Designing a minibinder for ribonuclease P protein

The target is the ribonuclease P protein component from a Gammaproteobacteria bacterium.

Target sequence: MQQQAATSGFPRTSRLLQAKDYRAVFSNARHKASCRFFLVLAIPDESGAARLGLVVSRKNVPGAVQRNRLKRLIRENFRRRQTQLCGASLVVLARKGAHRHPNSALNGKLNKLLDDLLGKMRSTGAAECGTASRESP

Starting binder, 77 residues: NHHELSEKERMEILEDLADHYISRIKRAKRKSKKERLKRLLLELLRFVYESMLKRSKDPERVKRKFKKFMKRVKKKL

A model of the two together, with the target as the first chain:
């Protein structure tokens, strides 16, 4: 018996796994967006995929349950935009105090940050996967 | 000048990366995963530090802070 997981929407190929991946984002962060609770950095991804690295530190977010909650929220927001984020590597850092806010508020902030970032990335004129499909509301 | 990370942001990243990866290293069950995570951490910290150093008006202060910081990191590893 084997149960394929219902798609969680975050396969290994969507993750930043190696030092070179993180180094590329930190040295070439062409676009950033931030608010009180999150810092998001982005560069073009040479693989053409949309990939995500998460930094949710114990220093900023004590408690494993809260760290896992924040990671899940960030992954879900990324996954919903994965087609629009194709060709980008993102790193999302959770800032101090983010865990003290409800999911609705955190989702609101993440939505605004990711949409702002997408707007900035599109103004660069870089080629993206699925470029013909950005007209939908 | 081109929307680069500020020194404050680089310092925030440095501290967050260290804490984040130290926790992961301590929880890793496989020796090979521990070693890979240690290499990743040290490479990222060094890279962020070198960026801070090149941009600092007081590089000797940054060097001293990083030396103390790395002592703390290595103690926890």
């Amino acid at each position: 018996m084997q149960q394929q997981a219902a798609t969680s929407g975050f396969p290994r190929t969507s993750r930043l796994l190696q030092a070179k991946d993180y180094r590329a984002v930190f040295s070439n962060a062409r676009h950033k967006a931030s608010c009180r609770f999150f810092l998001v950095l982005a560069i073009p991804d040479e693989s053409g995929a949309a990939r995500l690295g998460l930094v949710v530190s114990r220093k900023n977010v004590p408690g494993a349950v809260q760290r896992n909650r924040l990671k899940r929220l960030i992954r879900e927001n990324f996954r919903r935009r994965q087609t629009q984020l194709c060709g980008a590597s993102l790193v999302v850092l959770a800032r101090k105090g983010a865990h003290r806010h409800p999911n609705s508020a955190l989702n609101g902030k993440l939505n605004k940050l990711l949409d702002d970032l997408l707007g900035k990335m599109r103004s660069t004129g870089a080629a993206e996967c699925g470029t013909a499909s950005r007209e939908s509301p | 000048n081109h929307h680069e990370l500020s020194e404050k942001e680089r310092m925030e990243i440095l501290e967050d990366l260290a804490d984040h990866y130290i926790s992961r290293i301590k929880r890793a069950k496989r020796k090979s995963k521990k070693e890979r995570l240690k290499r990743l951490l040290l490479e990222l910290l060094r890279f962020v530090y070198e960026s801070m150093l090149k941009r600092s008006k007081d590089p000797e202060r940054v060097k001293r802070k990083f030396k103390k910081f790395m002592k703390r990191v290595k103690k926890k590893l």

Nothing here was tested at the bench: all structures and all effects on binding are a model's predictions.

The first trial makes the swap E9G in the template, the best design so far. E9, on the binder's first helix, lies against target K32 and forms a salt bridge with it. Is the variant expected to bind less well? Yes, it is predicted to bind far less well, and the model cannot place it with confidence. Glycine removes the whole side chain and tends to loosen helices, and either effect could be responsible.

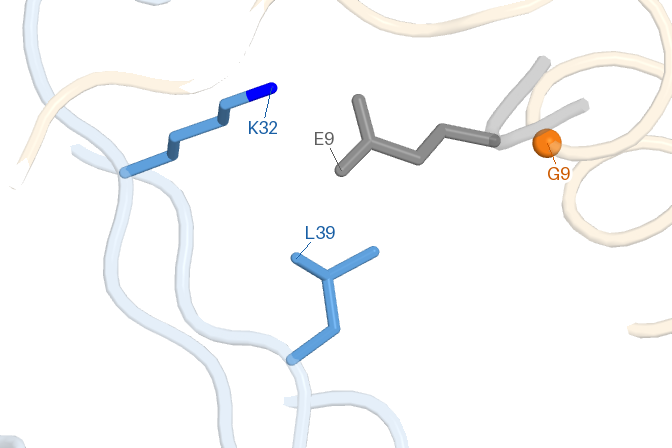
E9G near target K32 and L39, with the variant laid onto the earlier pose, the old side chain gray, the new one orange and target residues blue. In every panel, a dashed line is a polar contact in that particular model; the text follows the consensus of the predictions, so the two can differ.

On the same helix, D16 rests against target S57 and L93 and hydrogen bonds to N60. Does D16R help or harm? It is predicted to harm binding greatly, again leaving no reliable pose. A long, positive arginine probably fits poorly where a short acid sat, especially on so basic a target.

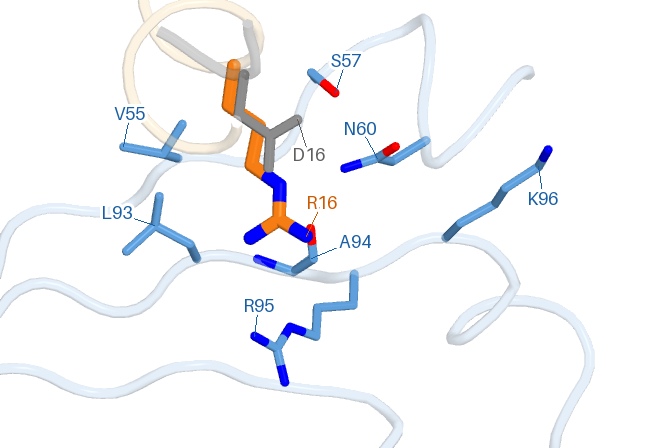
D16R with target S57, N60, L93 and R95.

One turn along, H20 hydrogen bonds to the backbone of target L54. Would H20M be an upgrade? Yes, a large predicted upgrade, and it becomes the template. M20 settles against target V55 and S57. Binder E12 and I13 gain contacts with target L93 and V25, although binder E15 loses its salt bridge to K59. A flexible, nonpolar side chain seems to suit this strand better than a polar ring, even at the cost of a hydrogen bond.

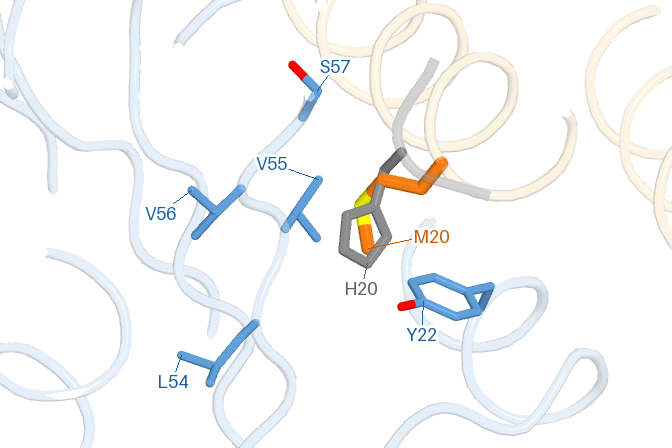
H20M with target L54, V55, V56 and S57.

Next door, D19 touches target S57 and K59 and hydrogen bonds to the backbone of R58 and K59. Is it true that D19Y is predicted to bind about as well as the template? No, it is predicted to bind worse. Y19 keeps only the contact with K59. Aspartate can accept hydrogen bonds from the backbone of this positive loop, a job the bulky ring apparently cannot take over.

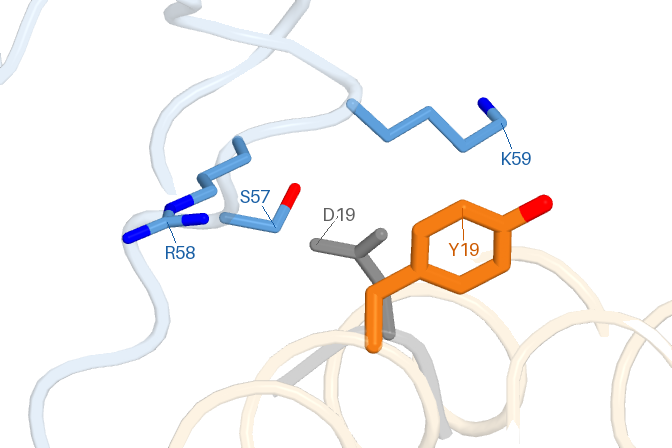
D19Y with target S57, R58 and K59.

H3N+R30K changes two binder loop residues, neither in steady contact with the target. Is binding expected to weaken? No, comparable binding is predicted, and the template stays. N3 hydrogen bonds to the backbone of the target's own R30, while binder K30 still has no lasting partner. The added bond brings no evident benefit in this pairing.

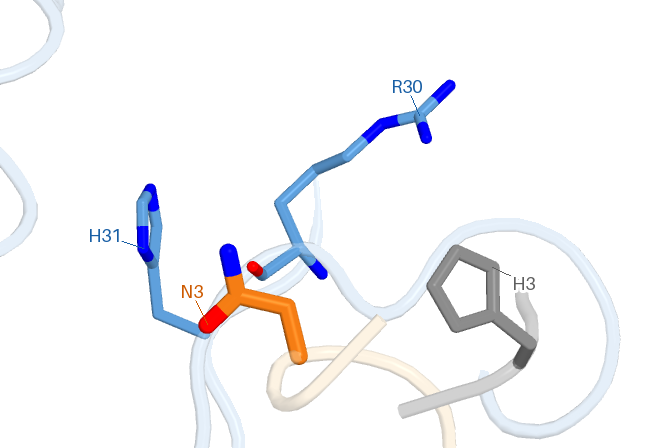
H3N with target R30 and H31, the old binder laid onto the new pose.

N1, at the binder's tip, also lacks a steady contact. Does N1Q help or harm? Neither, the model says. Q1 just grazes target R30 and K120, and binder F47 gains a contact with target S27. A chain end is probably too mobile for a slightly longer amide to matter.

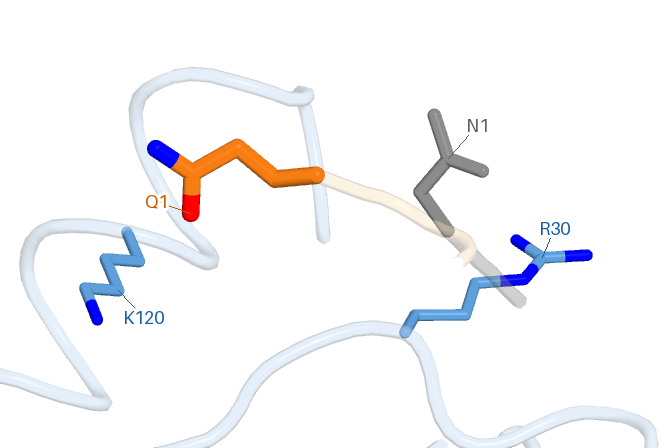
N1Q with target R30 and K120, the old binder laid onto the new pose.

Its loop neighbor H2 has no regular partner either. Would H2V be an upgrade? It is more of a wash in the prediction. V2 also fails to engage the target, so its nonpolar surface likely has nothing to bury itself against.

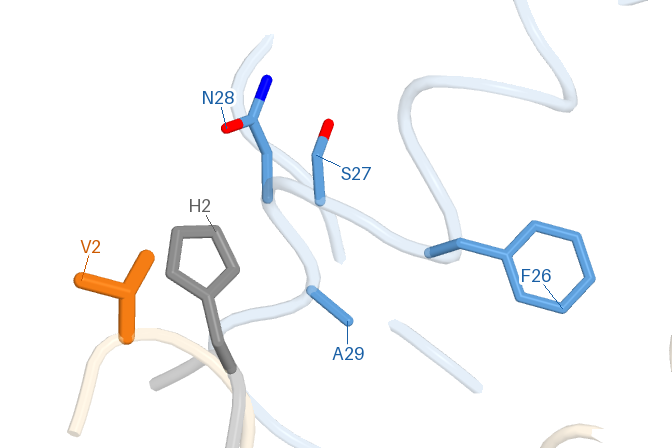
H2V with target F26, S27, N28 and A29.

In the binder's opening loop, E4 makes a backbone hydrogen bond to target K32, the salt bridge partner of E9. Is E4R+E9M expected to bind about as well as the template? Yes, about equally by prediction. R4 only brushes target R30 and K32, while M9 lies along K32 and L39. New nonpolar contact may offset the lost bonds. Set beside E9G, this suggests that position 9 needs a substantial, helix-friendly side chain more than a charge.

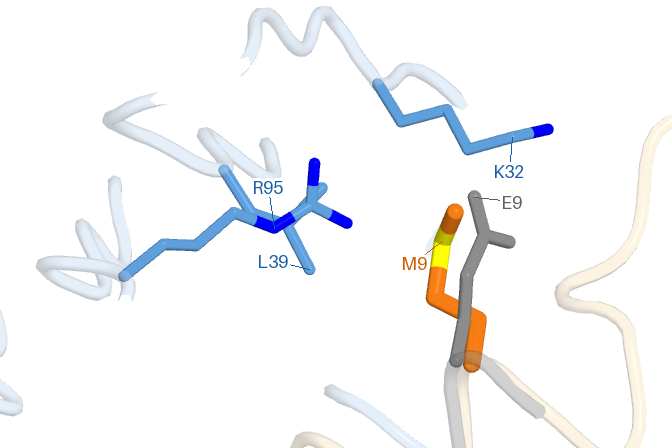
E9M with target K32, L39 and R95.

H3N+L5P also alters the opening loop, where H3 has no steady contact and L5 touches target A29 and L41. Is this variant expected to bind less well? No, better binding is predicted, and both swaps join the template. N3 forms a backbone-to-backbone hydrogen bond with target K32, and P5 keeps leucine's contacts. Binder E9 and I13 reach target L39 and L41, though I13 leaves F26. Proline may stiffen the loop in a shape that pairs with the target's strand, but neither swap is tried alone, so the credit belongs to the pair.

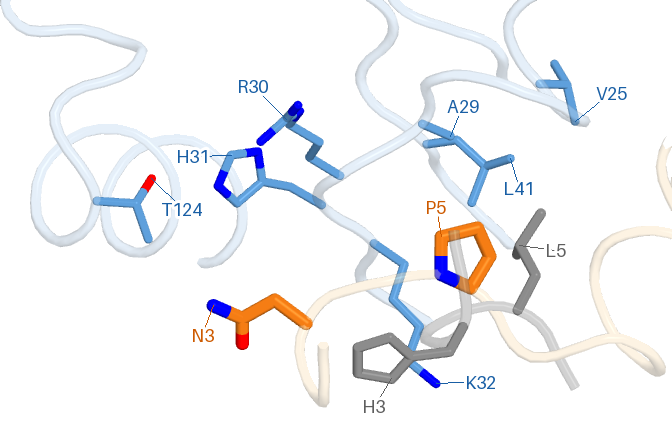
L5P and H3N with target A29, R30, H31, K32 and L41.

A28 lies in the loop between the binder's first two helices, without steady target contact. Does A28S help or harm? Neither, according to the model. S28 stays clear of the target too, leaving its hydroxyl no partner there.

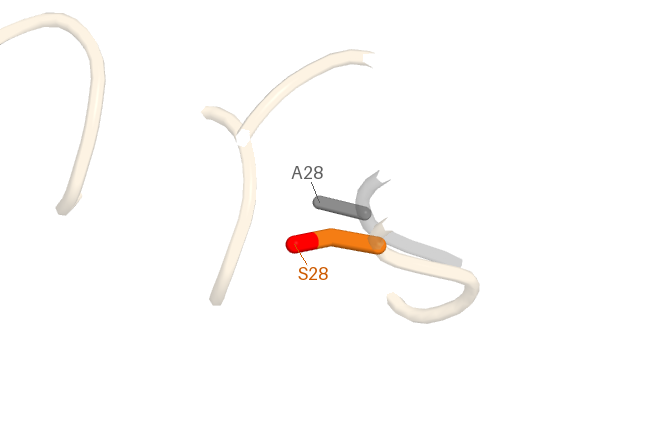
A28S, with no target residue close enough to draw.

E12, on the first helix, touches target L93 and forms a salt bridge with R95, while F47, on the second, rests against target R23 and S27. Would E12Y+F47Y be an upgrade? No, it is a large predicted downgrade. Y12 loses the salt bridge and scarcely reaches either partner, Y47 keeps only R23, and binder L17 parts from target V55. The missing charge and the added hydroxyl at 47 are both plausible causes, and this trial cannot separate them.

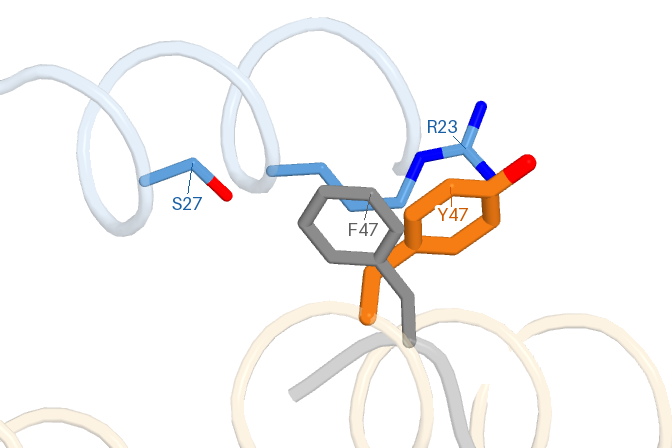
F47Y with target R23 and S27.

E12W changes only the glutamate that meets target L93 and R95. Is the computed binding about the same as the template's? No, it is predicted to be worse. W12 leans on R95 but loses the salt bridge and the L93 contact, and binder L40 leaves target A19. Both aromatic variants are consistent with this site preferring an acid to a large ring.

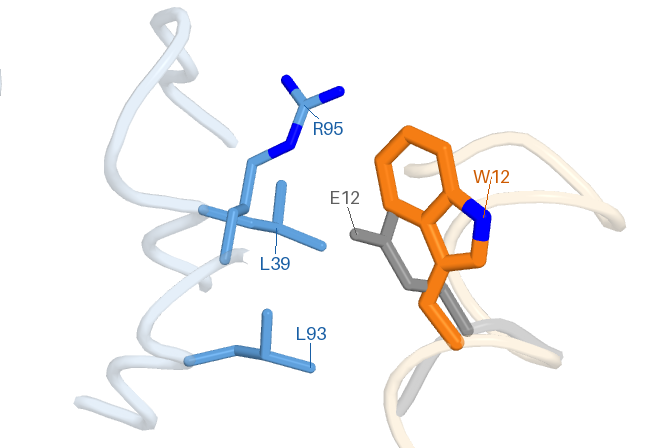
E12W with target L39, L93 and R95.

In the template, E4 now skims target A29, R30 and K32, while E9 touches K32 and L39 and retains its salt bridge. Is E4D+E9Q predicted to bind less well? No, similar binding is expected. D4 makes a backbone hydrogen bond to K32, and Q9 keeps only the L39 contact. Once more the charge at 9 looks dispensable when a long side chain remains, though the swap at 4 could be compensating.

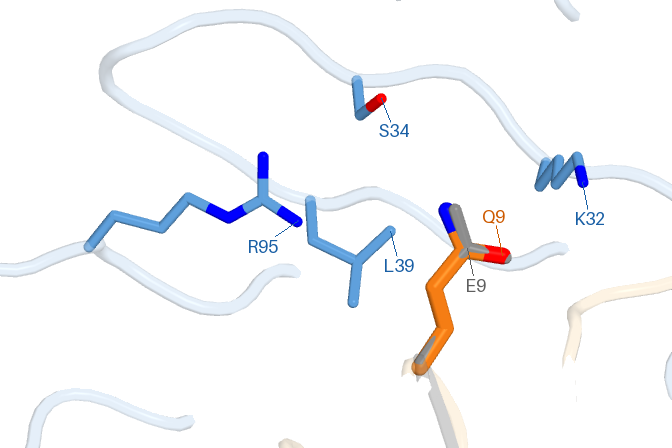
E9Q with target K32, S34, L39 and R95.

I13, on the first helix, nestles among target V25, L39, L41 and L93. Does I13V help or harm? Neither, in the prediction, so isoleucine stays. V13 holds V25 and L93 but loses the other two leucines, while binder R10 gains a hydrogen bond to the backbone of target A29. This greasy patch seems to tolerate a slightly smaller nonpolar residue.

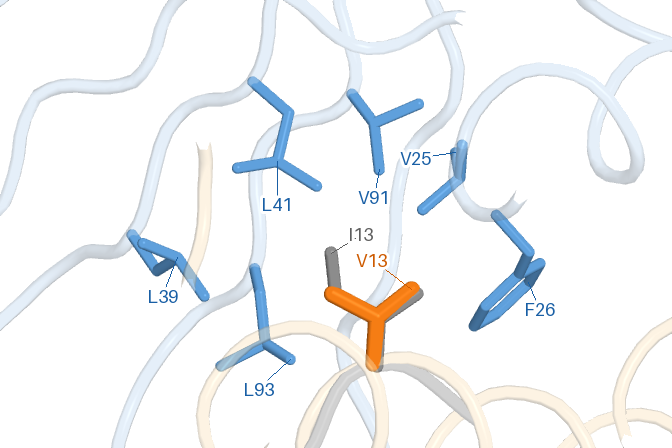
I13V with target V25, F26, L39, L41 and L93.

On the second helix, S51 hydrogen bonds to the backbone of target F26. Would S51G be an upgrade? Yes, a predicted upgrade, and it enters the template. G51 makes only glancing contact with F26 and S27. However, binder I13 and L17 now meet F26, and binder R10 shifts its hydrogen bond from the target's V25 backbone to that of F26. Removing the side chain may give F26 room to settle against the binder's nonpolar face.

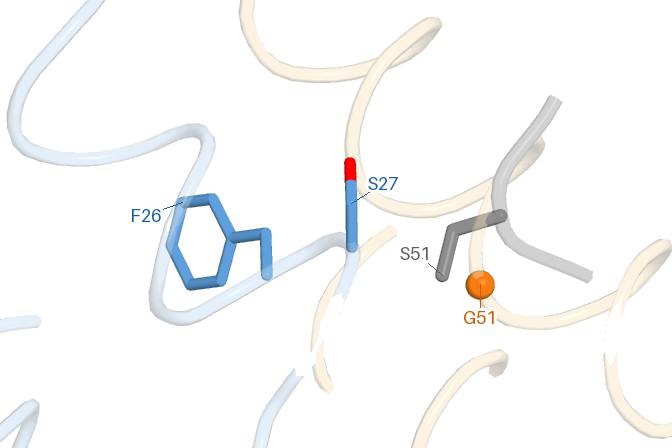
S51G with target F26 and S27, the old binder laid onto the new pose.

A turn earlier, F47 now lies against target A19 and R23, with a backbone hydrogen bond to S27. Is F47V expected to bind about as well as the template? No, it is predicted to bind worse. V47 touches R23, F26 and S27 but loses A19 and the hydrogen bond, and binder E12 slips off target L93. Valine is probably too short to cover this stretch of target helix.

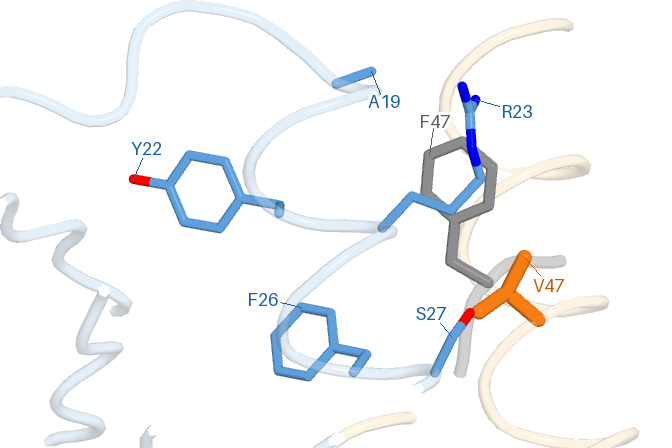
F47V with target A19, R23, F26 and S27.

R10, on the first helix, hydrogen bonds to the backbone of target F26. Is R10A predicted to weaken binding? No, comparable binding is expected, and R10 stays. A10 has no steady contact, and binder E4 and P5 lose contacts with target R30 and K32. The arginine's bond, which changes partners between designs, probably contributes little.

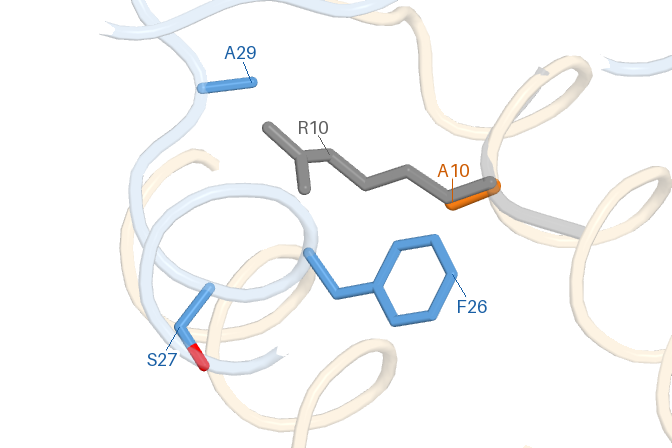
R10A with target F26, S27 and A29.

F47I replaces the ring that meets target A19, R23 and S27 with a branched nonpolar side chain. Does it help or harm? It is predicted to harm. Like valine, I47 touches R23, F26 and S27 but misses A19. Binder E43 gains a salt bridge with target R23, while P5 loses target A29 and K32. Being nonpolar seems insufficient here, perhaps because phenylalanine's flat ring reaches farther.

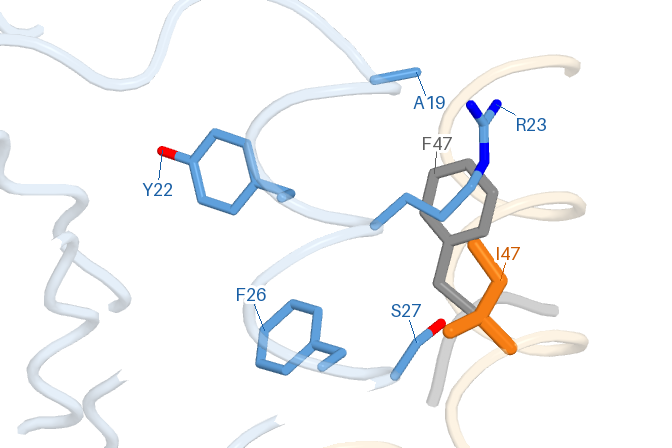
F47I with target A19, R23, F26 and S27.

The best design overall carries H3N+L5P+H20M+S51G. It has a confidently modelled interface and is predicted to bind far better than the starting binder.

Final sequence: NHNEPSEKERMEILEDLADMYISRIKRAKRKSKKERLKRLLLELLRFVYEGMLKRSKDPERVKRKFKKFMKRVKKKL

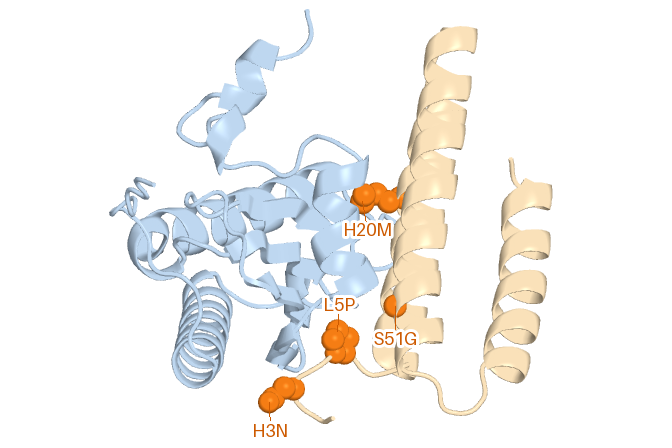
The final complex, with the target pale blue, the binder pale orange and the side chains that differ from the start as orange spheres.

The predictions favor a first helix that combines nonpolar contacts with well-placed acids. Methionine at 20 suits target V55 and S57, and isoleucine or valine at 13 suits the patch around target L93. Binder E12, D16 and D19 engage target R95 and the loop from S57 to N60. Position 9 appears to need a long side chain, charged or not.

On the second helix, the predictions favor phenylalanine at 47 and glycine at 51, beside target R23, F26 and S27. In the opening loop they favor N3 with P5, near target K32, while the swaps tried at 1, 2, 10 and 28 make little difference. They argue against glycine at 9, arginine at 16, large rings at 12 or 19, and valine or isoleucine at 47.